Scientist: The target is the KH domain of K homology domain-containing protein 4 from Mycosarcoma maydis.

Target sequence: DYISETVTISRRYHRTLLGEKAIFIHDIESKTSSSVRFPARESASDLVTIFGPESQIHIAAQMLLDHVP

Starting minibinder: GHKITKEEYEQRFFTNMFIVLKQENPKLYAELMRKIKKNKAKSYNEKFQMMEVVMGDYQSMQLRLFDRAKRRVRRELEEEEKEEKKKKKKKNQ

The predicted pose of the binder on its target:
């Protein structure tokens, strides 16, 4: 079953996590069958949204958090 | 169980975010509608990006609306699953 979750990550790190070609994000998405969505650049939001299987979504969230300074 | 694609789940989640925003803060929803019209936004992604801009100063509301939208999608899927089970029982008679 698919669900959604949010992860609060300061927006100053969003560009770093994405990189030039989103290689890190694509790796997370592939390994966990999830989609990771960062908020619009113009927004003031720190909320990263993950859509994924209930069994895997927290793994995706943790992989993101492990790379936040 | 009732199975939908990840892309269908995402679309339902975004739709429900618009619904709960309208319910919780009609003035902000009206502002979002004006922004969508002004920018001629058509896709769900474009519309949701504009929603994020409008909601950007209201982080506690964003979290609350996210939770409400998530619950609404769960209820939709549960009701659809019940309807599927009713159809299967009727066919098996």
């Amino acid at each position: 079953d698919y669900i959604s979750e949010t992860v609060t990550i300061s927006r100053r790190y969003h560009r770093t996590l994405l990189g030039e070609k989103a290689i890190f994000i694509h790796d997370i998405e592939s390994k966990t069958s999830s989609s990771v969505r960062f908020p619009a650049r113009e927004s003031a939001s720190d909320l990263v949204t993950i859509f994924g299987p209930e069994s895997q979504i927290h793994i995706a969230a943790q992989m993101l958090l492990d790379h936040v300074p | 169980g009732h199975k939908i694609t990840k892309e269908e789940y995402e679309q339902r989640f975004f739709t429900n975010m618009f619904i709960v925003l309208k319910q919780e803060n009609p003035k902000l929803y009206a502002e979002l509608m004006r922004k969508i019209k002004k920018n001629k936004a058509k896709s769900y992604n474009e519309k949701f990006q504009m929603m994020e801009v409008v909601m950007g100063d209201y982080q506690s509301m964003q979290l609350r609306l996210f939770d409400r939208a998530k619950r609404r999608v769960r209820r939709e899927l549960e009701e659809e699953e019940k309807e599927e089970k009713k159809k299967k029982k009727k066919k098996n008679q």

Colleague: All structures and binding effects here come from computation rather than measurement.

Scientist: The first step changes the binder: N to Q at position 45 and F to L at position 66. What do the original residues touch?

Colleague: N45 hydrogen-bonds to the target's R37, and F66 lies against its S4, E5, T6 and T49. The variant is expected to be a much weaker binder, with no reliable placement on the target. Lengthening the amide or losing the ring could be responsible.

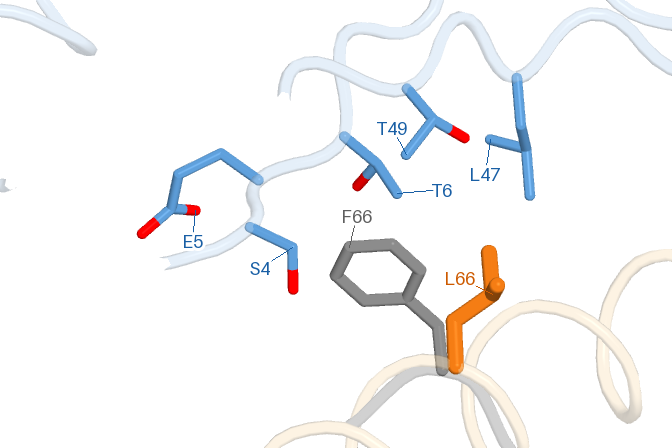
F to L at position 66 near target S4, E5, T6 and T49, with the old side chain gray, the new orange and the target's residues blue. Dashes in these pictures mark polar contacts in a single prediction; the discussion ignores those that don't recur across predictions.

Scientist: What about I to Y at position 4 and K to Y at position 6?

Colleague: I4 grazes the target's Y2, while K6 rests on Y2 and hydrogen-bonds to S35. A far weaker binder is expected, and its position is uncertain. The added rings may be hard to accommodate.

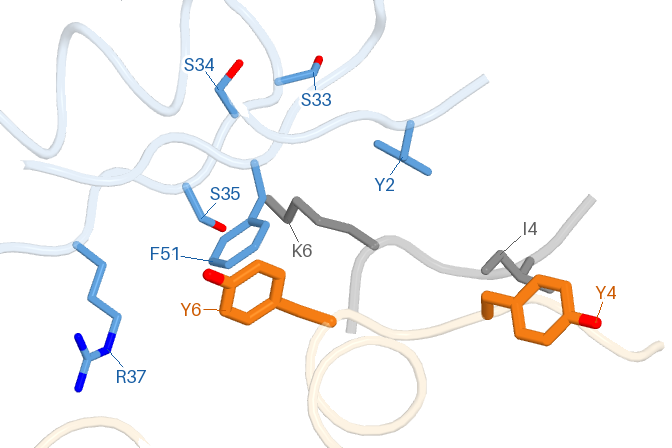
Y at binder positions 4 and 6, near target Y2 and S35.

Scientist: Next is E to D at position 52, again with F to L at position 66.

Colleague: E52 forms a salt bridge with the target's R37, touches P39 and hydrogen-bonds to the A40 backbone. F66 covers the strand surface around T6. This pair is expected to make a stronger binder and becomes the working design.

D52 keeps P39 and makes a backbone hydrogen bond to the target's S43, L66 touches just T6, and the binder's Q59 gains a hydrogen bond to the target's D46 backbone. Smaller side chains may let the helices settle differently, though neither mutation can take sole credit. L66 is evidently acceptable here, which casts suspicion on Q45 earlier.

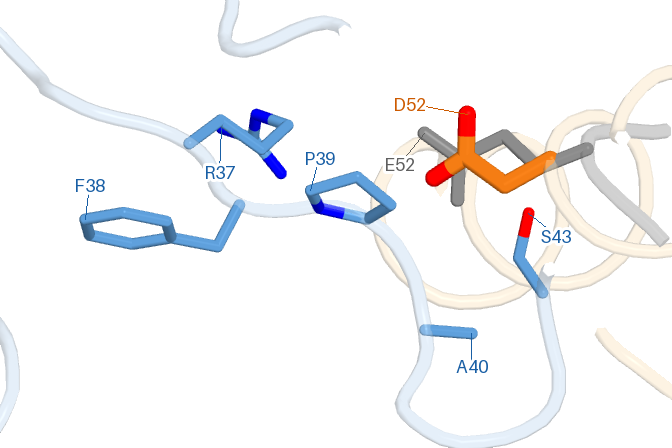
E to D at position 52, near target R37, P39, A40 and S43.

Scientist: From there, D to R at position 52 and Q to F at position 62?

Colleague: D52 meets the target's P39 and S43, and Q62 hydrogen-bonds to its S45 and leans on L47. Expect a much weaker binder, without a dependable pose. Arginine might repel the target's R37, and phenylalanine's ring cannot replace the amide's hydrogen bond.

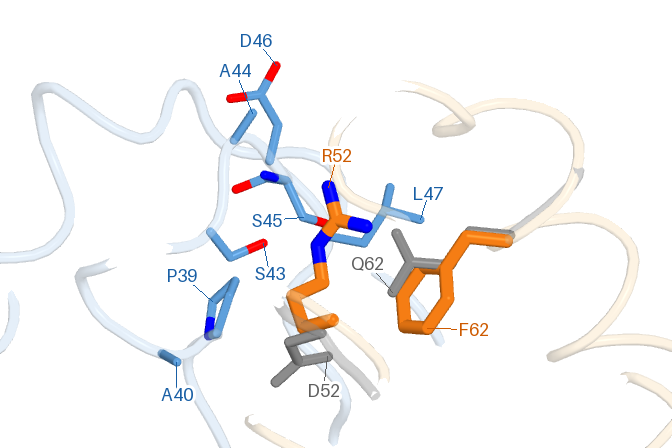
R at binder position 52 and F at 62, near target P39, S43, S45 and L47.

Scientist: And E to Y at position 10 with V to A at position 53?

Colleague: E10 hydrogen-bonds to the target's S35 and touches F51, while V53 contacts its E42. This version is expected to be a far weaker binder, and no clear complex emerges. Tyrosine may crowd the strands, or alanine may leave a gap.

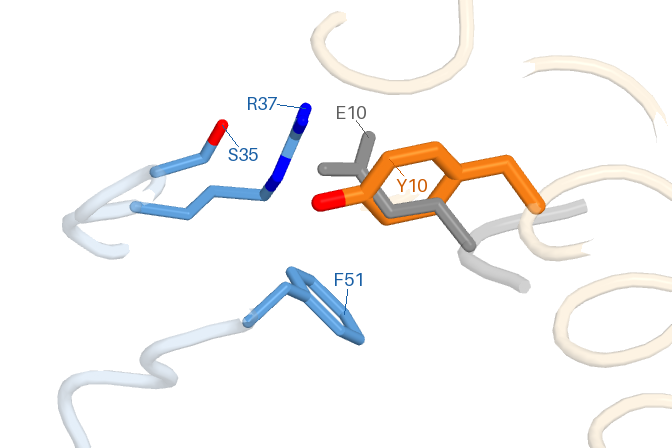
E to Y at position 10, near target S35, R37 and F51.

Scientist: Suppose we take K to M at position 6 and E to K at position 10.

Colleague: Both original residues hydrogen-bond to the target's S35, with K6 also against Y2 and E10 against F51. The result is expected to be a stronger binder, so the working design now carries M6, K10, D52 and L66.

M6 spreads over the target's Y2, S34, S35 and F51. K10 retains the S35 bond and F51 contact despite its reversed charge, and the binder's K70 reaches the target's I3. Flexible, nonpolar methionine plausibly suits those aromatic rings, but the two contributions are not separated.

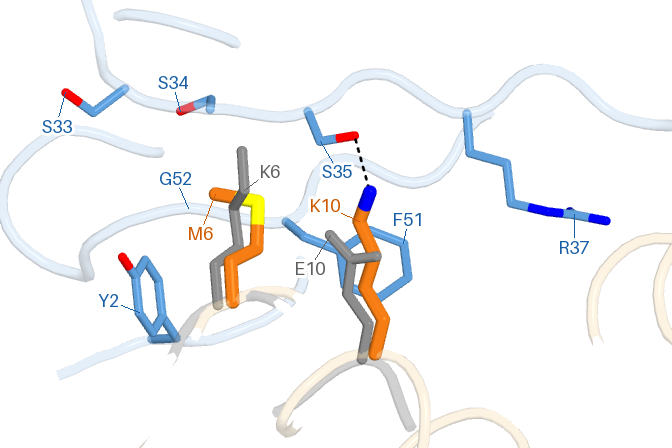
K to M at position 6 and E to K at position 10, near target Y2, S34, S35 and F51.

Scientist: How about Q to D at position 49 and V to K at position 53?

Colleague: Q49 sits against the target's A40, and V53 against its E42. The expectation is a much weaker binder with no settled pose. Lysine could in principle pair with E42, but new charges may be costly to shield from water beside this loop.

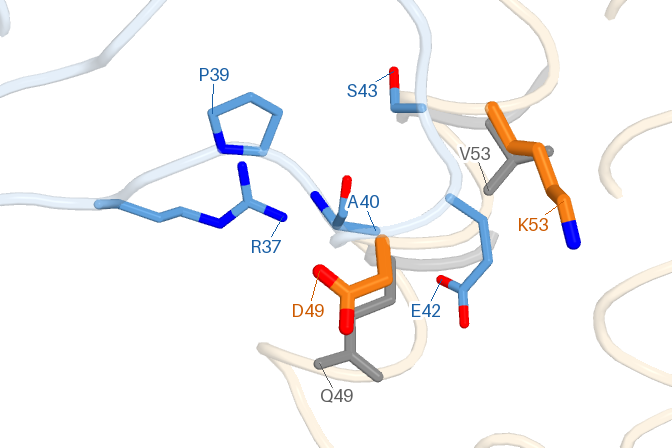
D at binder position 49 and K at 53, near target A40 and E42.

Scientist: Then D to P at position 52 and L to F at position 63?

Colleague: In the current working design, D52 salt-bridges to the target's R37, touches P39 and A40, and has backbone hydrogen bonds involving A40 and S43. L63 contacts the target's T6 and L47. The variant is expected to be a far weaker binder and cannot be placed reliably. Proline removes the charge and may distort the helix, while phenylalanine may be too bulky.

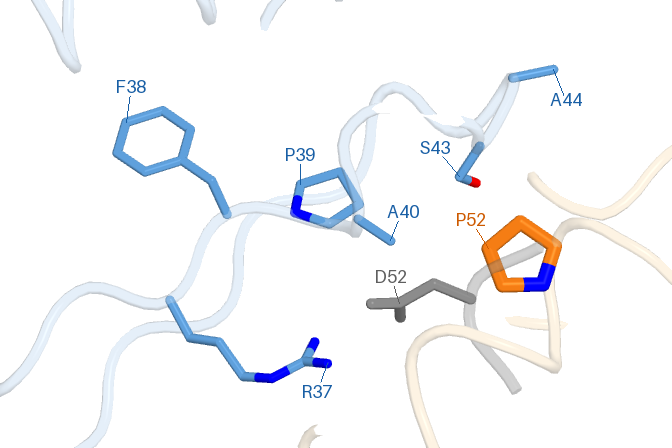
D to P at position 52, near target R37, P39, A40 and S43.

Scientist: What if Q to D at position 49 comes with Q to N at position 93?

Colleague: Q49 touches the target's A40, while the terminal Q93 has no lasting contact. Again a much weaker binder is expected, with an unresolved pose. D49 is the likelier cause, since both variants carrying it fare poorly. It may be too short or too charged for that spot.

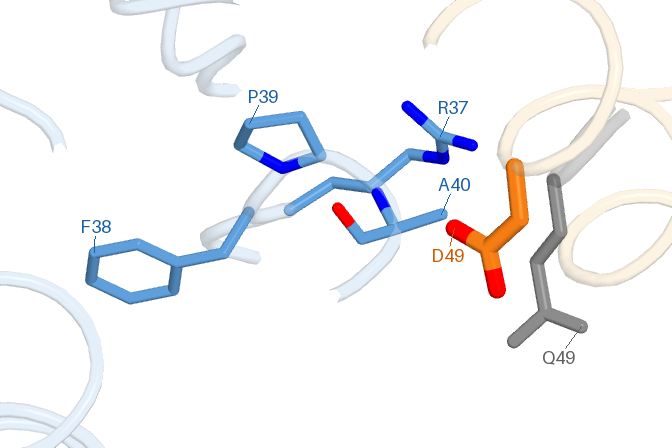
Q to D at position 49, near target P39 and A40.

Scientist: Consider F to L at position 48 and L to I at position 66.

Colleague: F48 only brushes the target's R37, and L66 rests on its T6. These mutations are expected to give a far weaker binder, lacking a trustworthy pose. Such modest contacts do not explain so large a drop.

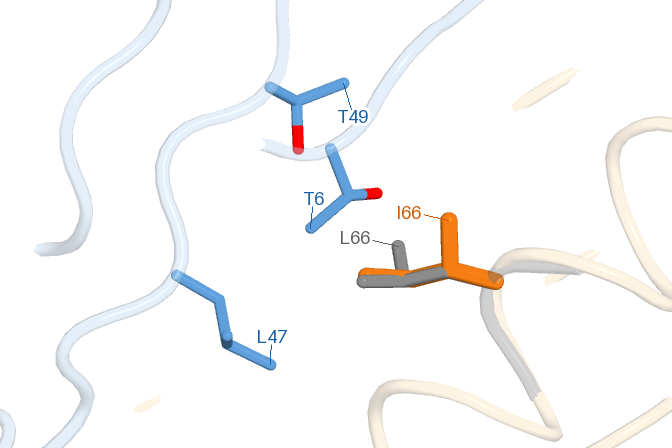
L to I at position 66, near target T6, L47 and T49.

Scientist: F to Q at position 13, with V to L at position 53?

Colleague: F13 lies on the target's S4 and F51, and V53 meets its E42. This is expected to be a much weaker binder, with no convincing placement. Losing aromatic packing against F51 is a plausible cause, though leucine might also fit poorly.

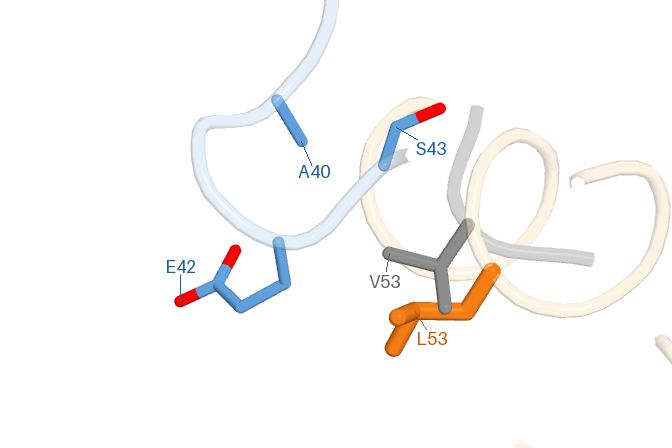
V to L at position 53, near target A40, E42 and S43.

Scientist: And F to D at position 14 with Q to L at position 49?

Colleague: F14 packs against the target's R37 and F51, and Q49 against its A40. Expect a far weaker binder. Neither new residue holds a contact, and the binder also loses D52's salt bridge to R37, L63's contact with T6 and K70's with I3. Replacing a ring with a small acid may help unseat the interface.

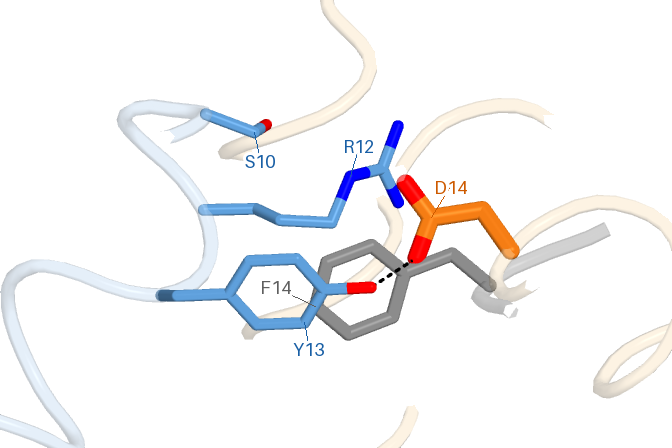
F to D at position 14, with target S10, R12 and Y13.

Scientist: What of M to F at position 6 and D to M at position 52?

Colleague: M6 covers the target's Y2, S34, S35 and F51, while D52 links its R37 and the nearby loop. A much weaker binder is expected, its pose uncertain. Methionine cannot form the salt bridge, and a rigid ring at 6 may fit badly, as tyrosine perhaps did.

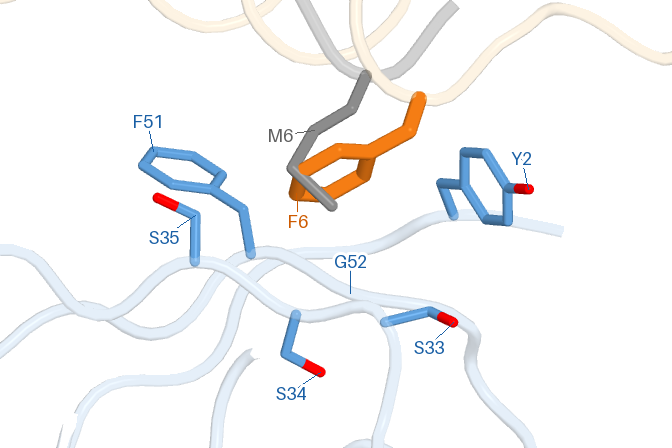
M to F at position 6, near target Y2, S34, S35 and F51.

Scientist: Now F to L at position 14 and Q to R at position 49.

Colleague: The originals touch the target's R37 and F51, and its A40, respectively. The pair is expected to make a far weaker binder, with no dependable arrangement. Leucine lacks a flat face for F51, and arginine adds positive charge near R37. Either could matter.

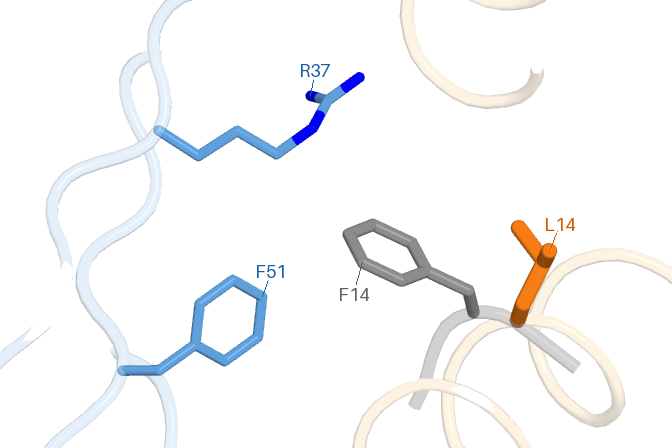
F to L at position 14, near target R37 and F51.

Scientist: How about F to M at position 14 and D to E at position 52?

Colleague: Both originals engage the target's R37, F14 by packing and D52 by charge. This too is expected to be a much weaker binder. Neither replacement keeps a stable contact, M6 leaves the target's S35, and Q62 and K70 lose their hydrogen bonds to its S45 and S4. E52 made the salt bridge in the starting design, so I suspect the missing ring, without proof.

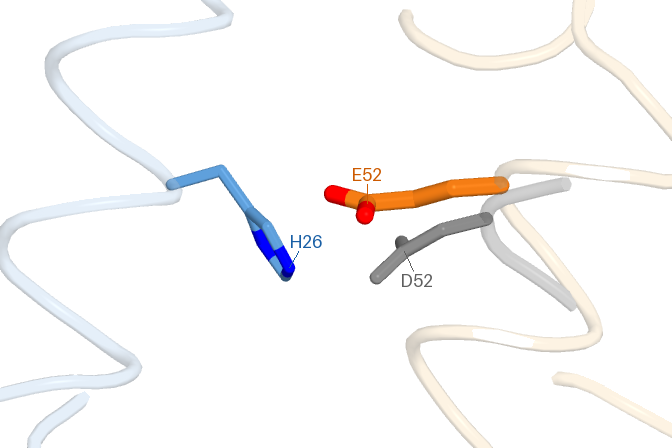
D to E at position 52, with target H26.

Scientist: And K to N at position 10 with D to Y at position 52?

Colleague: K10 hydrogen-bonds to the target's S35 and touches F51, while D52 holds its R37 and the loop. The variant is expected to be a far weaker binder, and its placement is unclear. Asparagine may not reach far enough, and tyrosine trades charge for bulk.

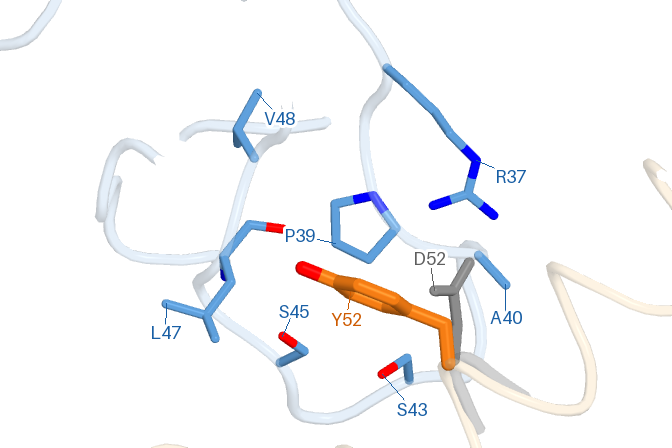
D to Y at position 52, near target R37, P39, A40 and S43.

Scientist: Which design comes out best overall?

Colleague: The working design with M6, K10, D52 and L66. It is expected to be a much stronger binder than the start, and its interface is confidently predicted.

Final sequence: GHKITMEEYKQRFFTNMFIVLKQENPKLYAELMRKIKKNKAKSYNEKFQMMDVVMGDYQSMQLRLLDRAKRRVRRELEEEEKEEKKKKKKKNQ

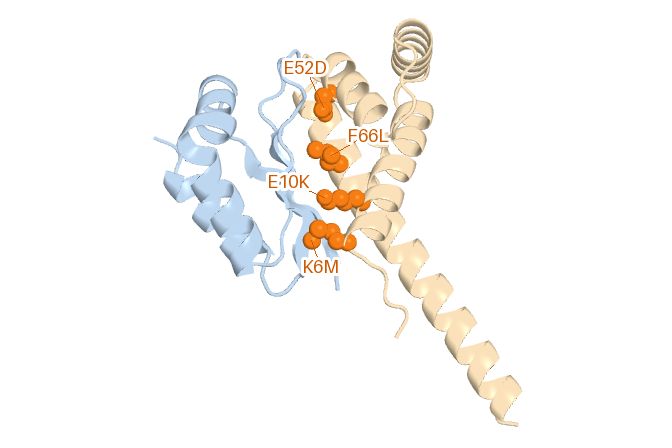
The final complex, with the target pale blue, the binder pale orange and side chains that differ from the start as orange spheres.

Scientist: So what does this target want from a binder?

Colleague: The predictions favor nonpolar cover for the target's Y2 and F51, supplied by a flexible M6 and the aromatic Y9, F13 and F14, with a long polar side chain at binder position 10 reaching S35. They favor a short acid at 52 for the target's R37 and adjoining loop, with neutral Q49 and compact V53 alongside. On the neighboring helix, L63 and L66 cover the target's T6, Q62 hydrogen-bonds to S45, and K70 pairs with E5 and, like Y9, bonds to the S4 backbone.

They disfavor removing the rings at 13 or 14, adding rings at 6 or 10, placing charge at 49, or losing the acid at 52. Because every mutation came paired with another, those single-position preferences remain inferences.